Engineer: The target is a DUF3006 domain-containing protein from Halobacteria: MSDGTYTATVDRIEEGIAVCLLESEGEVIDERRLDAGELPDDCGEGTVLEIELRNDEVVALTPDRGESERRRERAQSRFDRLSRRPDEER

The starting nanobody is: QVQLQESGGGLVEAGGSLRLSCLGSGLTLSSIPMGWFRQAPGKEREFVASIRPGDGATNYADSVKGRFTISRDNAKNTVYLQMSSLKPEDTAVYYCAGVTLLGIVVWGQGTQVTVSS

Modelled complex:
Amino acid sequence: MSDGTYTATVDRIEEGIAVCLLESEGEVIDERRLDAGELPDDCGEGTVLEIELRNDEVVALTPDRGESERRRERAQSRFDRLSRRPDEER
Amino acid sequence: QVQLQESGGGLVEAGGSLRLSCLGSGLTLSSIPMGWFRQAPGKEREFVASIRPGDGATNYADSVKGRFTISRDNAKNTVYLQMSSLKPEDTAVYYCAGVTLLGIVVWGQGTQVTVSS
């Protein structure tokens, strides 16, 4: 991967390993596996990070708490629309 | 790659109980809104129950309150629907569904529940 800053999502944490999915333009383009202890505080599954790569290595992790909240809210809003009965549209 | 798979459906007598399972593959169910829906023949799909990411707050359709319980086992990446006091009106194909953090709606293939008189 080119050097730079990437948006990533903590997809899952299993047995102390965090699987982070790197994204570009709304698509997953790569992944990194990190010791869960390397994550910023309060960055669990479903949170958004900015990951800085240098020479294909993770050199910095920065939480993006605003985008994490926006994504959760959008997913919940879309789910709530699925939950509505057709006659509740009024 | 991303998949939900329901199981646990079957034929049960009225007043009986059944537990449905929804196993996630390629996604983590604890981080997204998840729920159960059902569709009886000739009817529109309707909401049954939901569980929120994080705090696990639940919500139920009025028709199932007090009889059905949604829960989640994060270690197994599985969402459950415990159904009790089943009635013939509960007969339907039951689907689990969720919305990913990228905004994609994912549905399972469904499991048939048939409640006999």

Where do they meet?

Analyst: Mainly along a target helix carrying A75, Q76, R78, F79, L82 and S83. Binder P33, F37, F47, S50, V99, V105 and W107 lie against it, while CDR1 and CDR3 also reach neighboring strands and loops. Numbering is sequential along each chain. All structures and outcomes here come from computed predictions of the interface, with no affinity measured.

Engineer: Binder R52, in CDR2, rests on target Q76. Would R52K likely compromise the hold on the target?

Analyst: Unlikely; the predicted hold stays about the same. Lysine, also long and positive, keeps that contact. The starting sequence remains the working design.

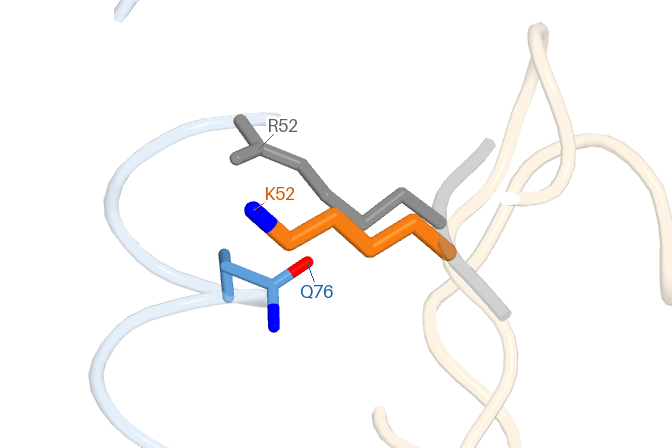
R52K beside target Q76, with the old side chain gray, the new one orange and the target's residues blue. Here and below, any dashes link polar atoms that lie close in one sampled model; some don't hold up in repeat predictions, and the text doesn't count them.

Engineer: Binder V105, in CDR3, sits against target R78 and L82. Does binding go down after V105I?

Analyst: No, it is predicted to stay level. Isoleucine meets the same residues, so its extra carbon seems to add little. The change is not kept.

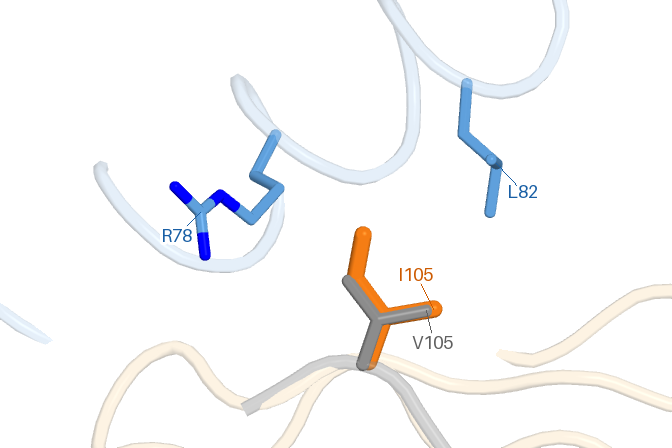
V105I with target R78 and L82.

Engineer: The next candidate combines R52K with G98E and L101V in CDR3. Besides R52's contact with target Q76, G98 grazes target F79 and L101 lies against target G46 and R72. How does binding change?

Analyst: It erodes sharply in the prediction, and no reliable pose emerges. R52K is tolerated alone, so suspicion falls on a charge beside F79's ring or the shorter side chain at 101, though this candidate cannot separate them.

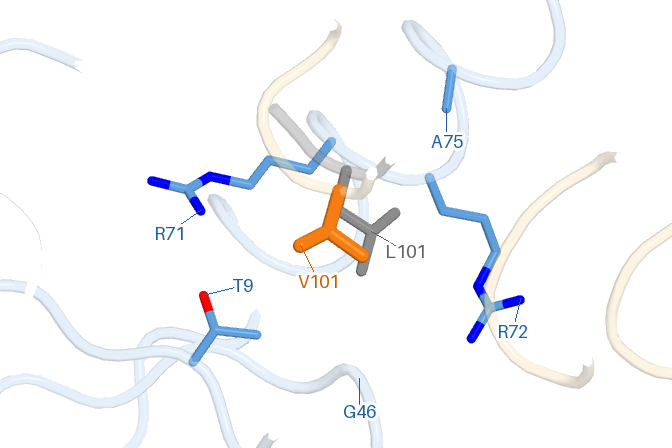
L101V with target T9, G46, R71, R72 and A75.

Engineer: R52E reverses the charge of the binder residue on target Q76. Is that better, worse or the same as the working design?

Analyst: About the same, as modelled. Glutamate only brushes Q76, suggesting that neither this contact nor the positive charge matters much. R52 stays.

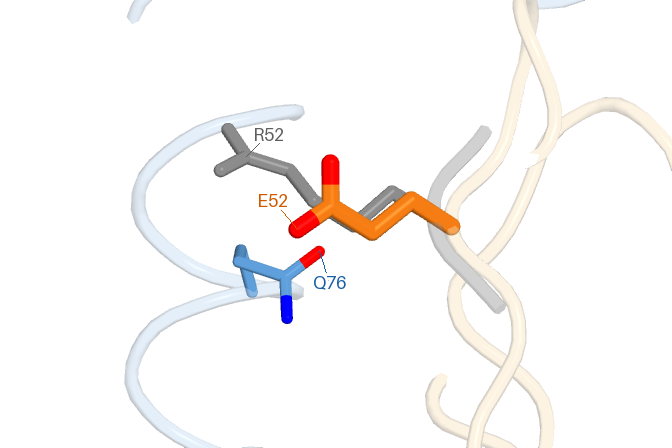
R52E beside target Q76.

Engineer: In CDR1, binder P33 contacts target A75, Q76 and F79, and G35 just reaches F79. S50, in CDR2, also leans on F79. Is binding preserved, improved or reduced following P33A, G35K and S50P together?

Analyst: Greatly reduced in the prediction, with no dependable placement of the binder. All three alter the surroundings of F79 and may spoil its fit, but no single change can be blamed.

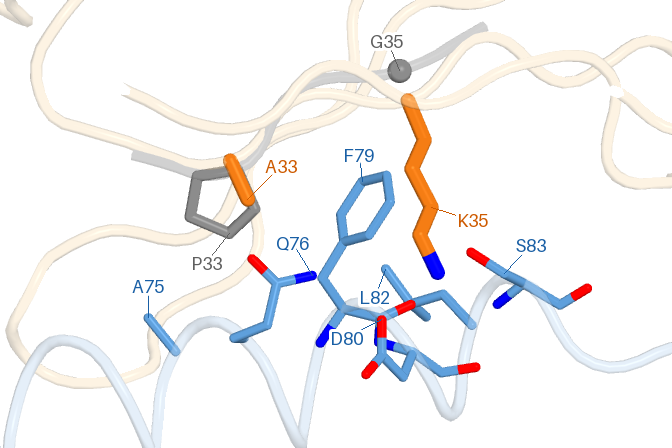
P33A and G35K, laid onto the earlier design's pose, with target A75, Q76, F79, D80, L82 and S83.

Engineer: Would G35I alone, replacing that glycine at the edge of target F79, likely compromise the hold?

Analyst: Yes, the predicted hold is far weaker, again without a trustworthy pose. A hydrophobic side chain might seem to suit phenylalanine, but glycine probably supplies the space the ring needs. That would fit the lysine candidate too.

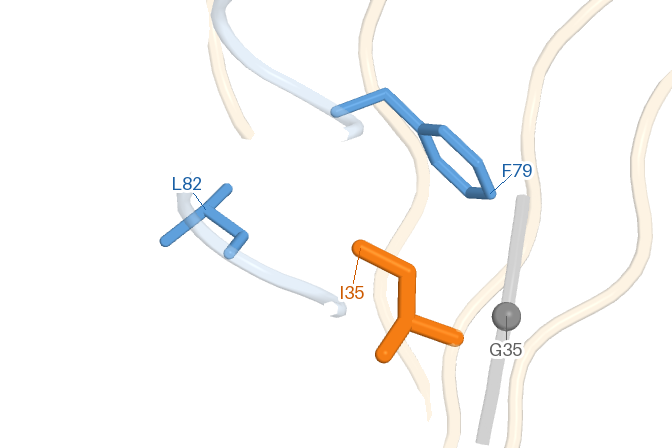
G35I with target F79 and L82.

Engineer: Next are S31R, R52Y and L102T. Binder S31, in CDR1, skims target E45 and G46, R52 rests on Q76, and L102, in CDR3, lightly touches target E23, G26 and R71. Does binding go down?

Analyst: Yes, it is predicted to drop. R31 lies against target E45 and hydrogen-bonds to its backbone. Y52 meets target Q76 and F79 and hydrogen-bonds to D80, while T102 has no lasting contact. Losing the leucine or crowding position 31 might outweigh the new bonds, but the cause is unresolved.

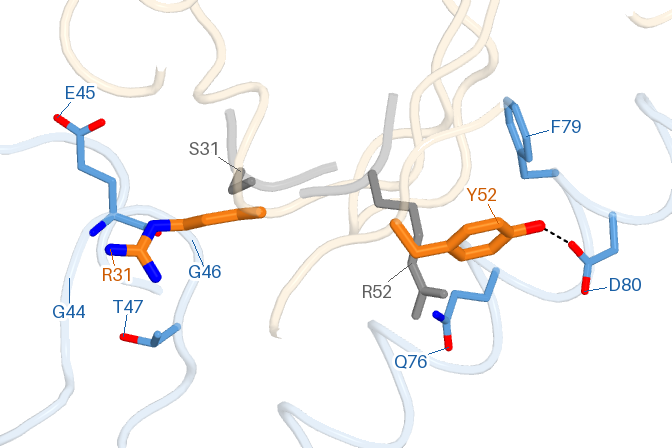
S31R and R52Y with target E45, G46, Q76, F79 and D80.

Engineer: Binder P53, in CDR2, hardly reaches target Q76. What does P53R do to binding?

Analyst: It leaves predicted binding much as it is. The arginine rests against target R72, where repulsion between like charges may cancel the added contact. The working design is unchanged.

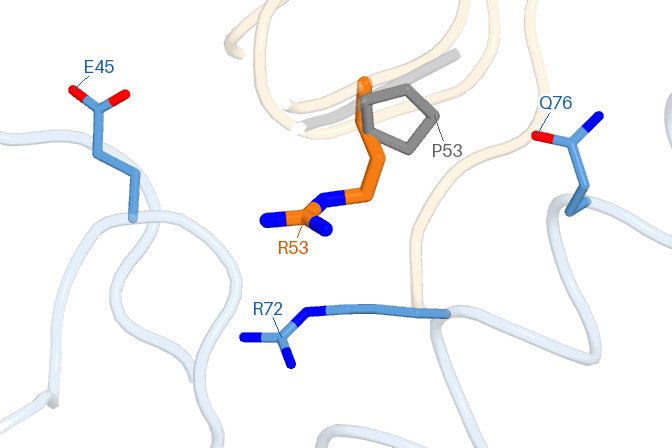
P53R with target E45, R72 and Q76.

Engineer: Binder T28, in CDR1, hydrogen-bonds to the backbone of target D11. Is T28Q better, worse or the same?

Analyst: About the same, by prediction. Glutamine gives up that bond and lies against target R12, perhaps an even trade. It is not carried forward.

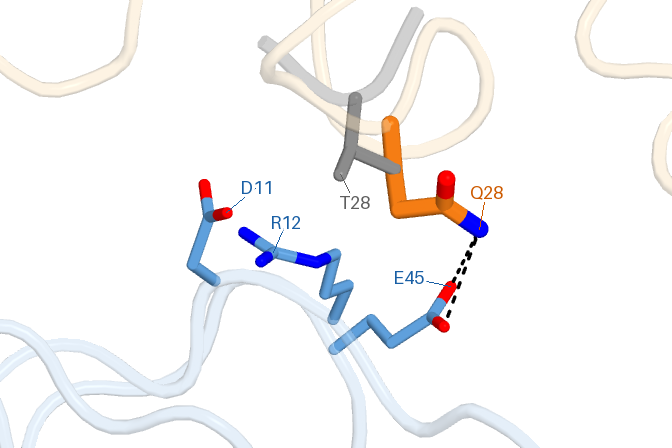
T28Q with target D11, R12 and E45.

Engineer: Now T28I, V99F and L102D. T28 has its bond to target D11, V99 in CDR3 nestles against target A75, R78 and F79, and L102 grazes target E23, G26 and R71. Is binding preserved, improved or reduced?

Analyst: Heavily reduced in the model, which finds no convincing pose. Phenylalanine may crowd the helix, aspartate may repel E23, and isoleucine lacks threonine's hydroxyl. Any of these could contribute.

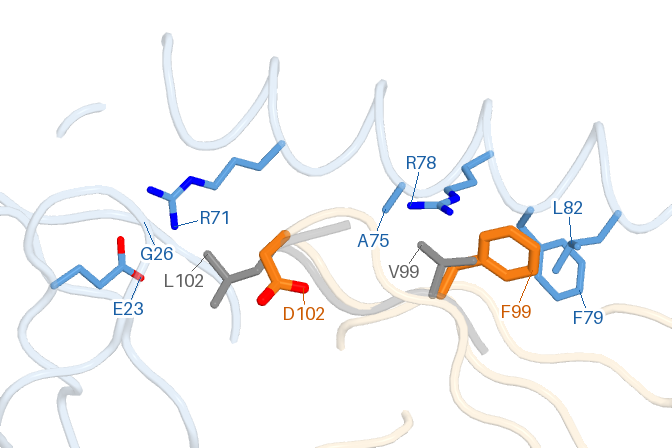
V99F and L102D, laid onto the earlier design's pose, with target E23, G26, R71, A75, R78, F79 and L82.

Engineer: Consider T28G, R52K and L101H, where the old residues touch target D11, Q76, and G46 with R72, respectively. Would they likely compromise the hold?

Analyst: Unlikely; the hold is predicted to tighten, and this becomes the working design. G28 hydrogen-bonds to target D11 through its own backbone, K52 keeps Q76, and H101 sits on target T9 and G46. Binder S31 also settles against target E45, and L102 against E23. The loops may be seating more closely. Since R52K alone is neutral, the other changes are likelier contributors, but neither is isolated.

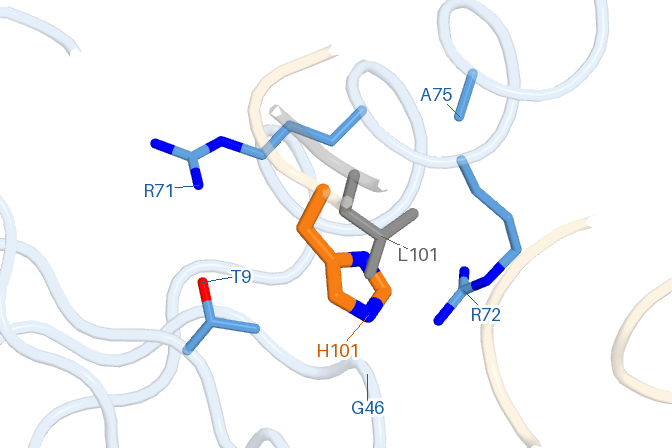
L101H with target T9, G46, R71, R72 and A75.

Engineer: Binder S31 now rests on target E45. Does binding go down after S31V?

Analyst: Yes, the prediction has it falling. Valine touches target E45 and G46, and binder F37 gains contact with target S83, so the contacts don't explain the loss. A small polar residue may suit this acidic loop better, consistent with the earlier candidate containing R31. Serine stays.

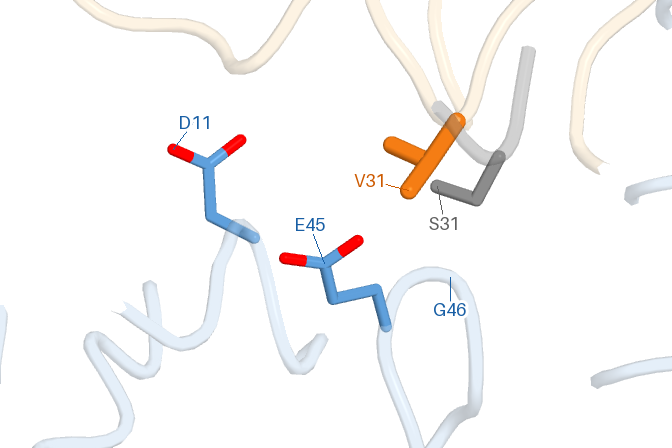
S31V with target D11, E45 and G46.

Engineer: Binder G28 bonds to target D11 through its backbone. How does G28N change binding?

Analyst: It erodes predicted binding. Asparagine hydrogen-bonds to target E45, but the D11 bond is gone. A side chain may disturb the way CDR1 now sits, so glycine stays.

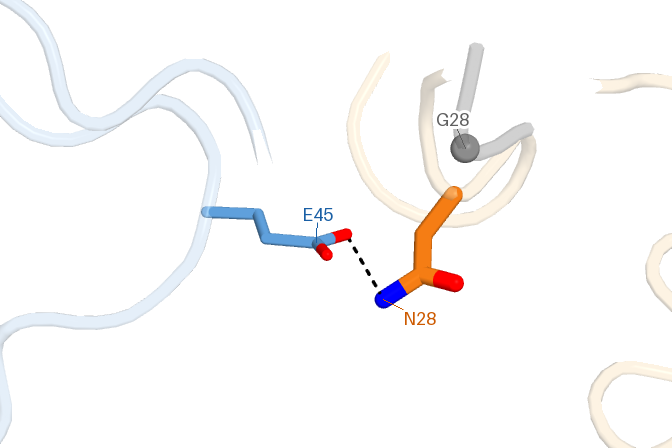
G28N beside target E45, with the old binder laid onto the new pose.

Engineer: Binder I104, in CDR3, makes no consistent contact with the target. Is I104R better, worse or the same?

Analyst: Better in the prediction, and it joins the working design. Arginine forms a salt bridge with target E27 and a hydrogen bond to the backbone of target G26. Its reach and charge probably put an idle position to use. Elsewhere, binder F37 gains contact with target S83 and P86, although binder E44 comes near the similarly charged target D87.

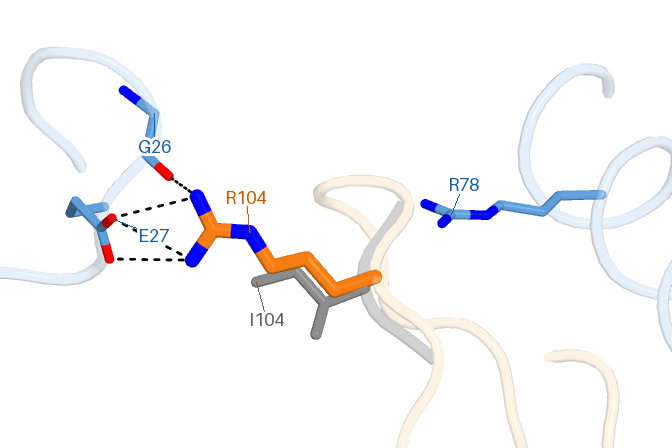
I104R with target G26, E27 and R78.

Engineer: The binder's own G26, in CDR1, only brushes target D11, R12 and L21. Is binding preserved, improved or reduced following G26H?

Analyst: Improved, as computed, so the working design takes it. Histidine makes only faint contact with D11 and R12, which leaves the gain unexplained.

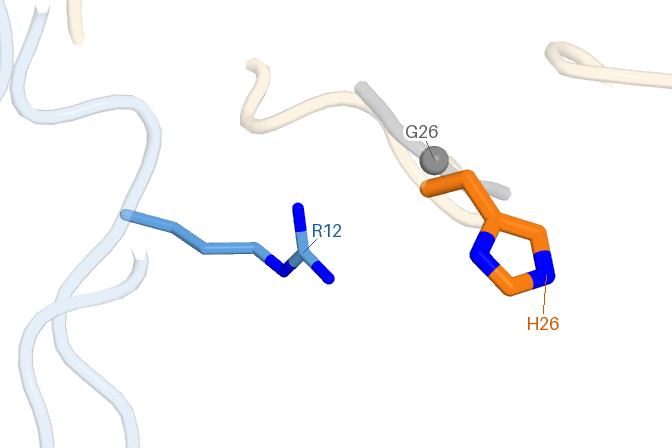
G26H near target R12.

Engineer: Would G28S, at the binder glycine whose backbone bonds to target D11, likely compromise the hold?

Analyst: Yes, severely, according to the prediction. Serine scarcely touches target D11, R12 and E45, the backbone bond disappears, and binder L102 loses its contact with target G26. As with asparagine, this arrangement of the loops seems to depend on glycine's small size or flexibility. Threonine and glutamine perform alike in the starting sequence, so the preference may depend on the surrounding changes.

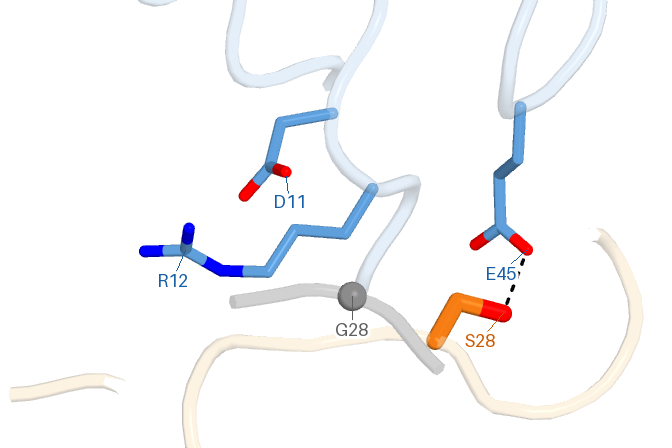
G28S with target D11, R12 and E45.

Engineer: Which design comes out best overall?

Analyst: The one carrying G26H, T28G, R52K, L101H and I104R. It is predicted to bind far better than the start, with a confidently modelled interface.

Its sequence is: QVQLQESGGGLVEAGGSLRLSCLGSHLGLSSIPMGWFRQAPGKEREFVASIKPGDGATNYADSVKGRFTISRDNAKNTVYLQMSSLKPEDTAVYYCAGVTHLGRVVWGQGTQVTVSS

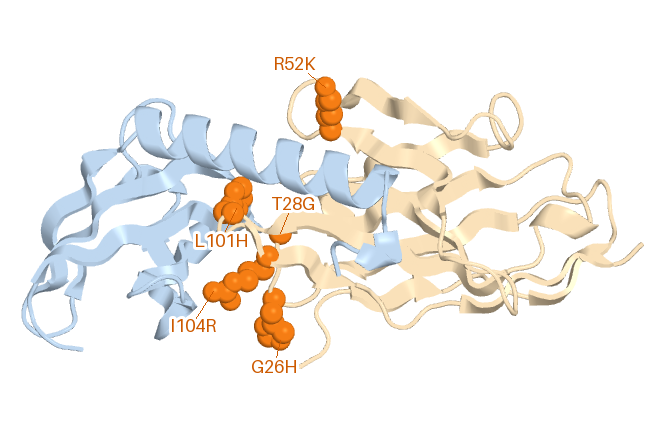
The whole final complex, with the target pale blue, the binder pale orange and the side chains that differ from the start as orange spheres.

Engineer: What does this target want from a binder?

Analyst: The predictions favor a close, largely hydrophobic fit along the target helix. Binder P33, F37, S50 and V99 surround target F79, with G35 apparently leaving it room. F37, V105 and W107 cover target L82, F47 meets S83, and the backbone of G103 hydrogen-bonds to R78.

Around that core, they favor arginine at binder 104 for target E27, glycine at 28 for the backbone bond to target D11, and small polar residues at 30 and 31 beside target E45. Histidine at 26 helps for unclear reasons. H101, against target T9 and G46, and L102, against target E23, G26 and E27, belong to the best design but are never tested singly. Binder positions 52, 53 and 105 tolerate the single changes tried without gaining from them.

They disfavor bulk at binder 35, valine at 31, and replacing G28 once the loops sit this way. Combinations that put larger or charged residues at 35, 98 or 99, next to target F79, also fare poorly, and extra contacts alone are no guarantee of better predicted binding.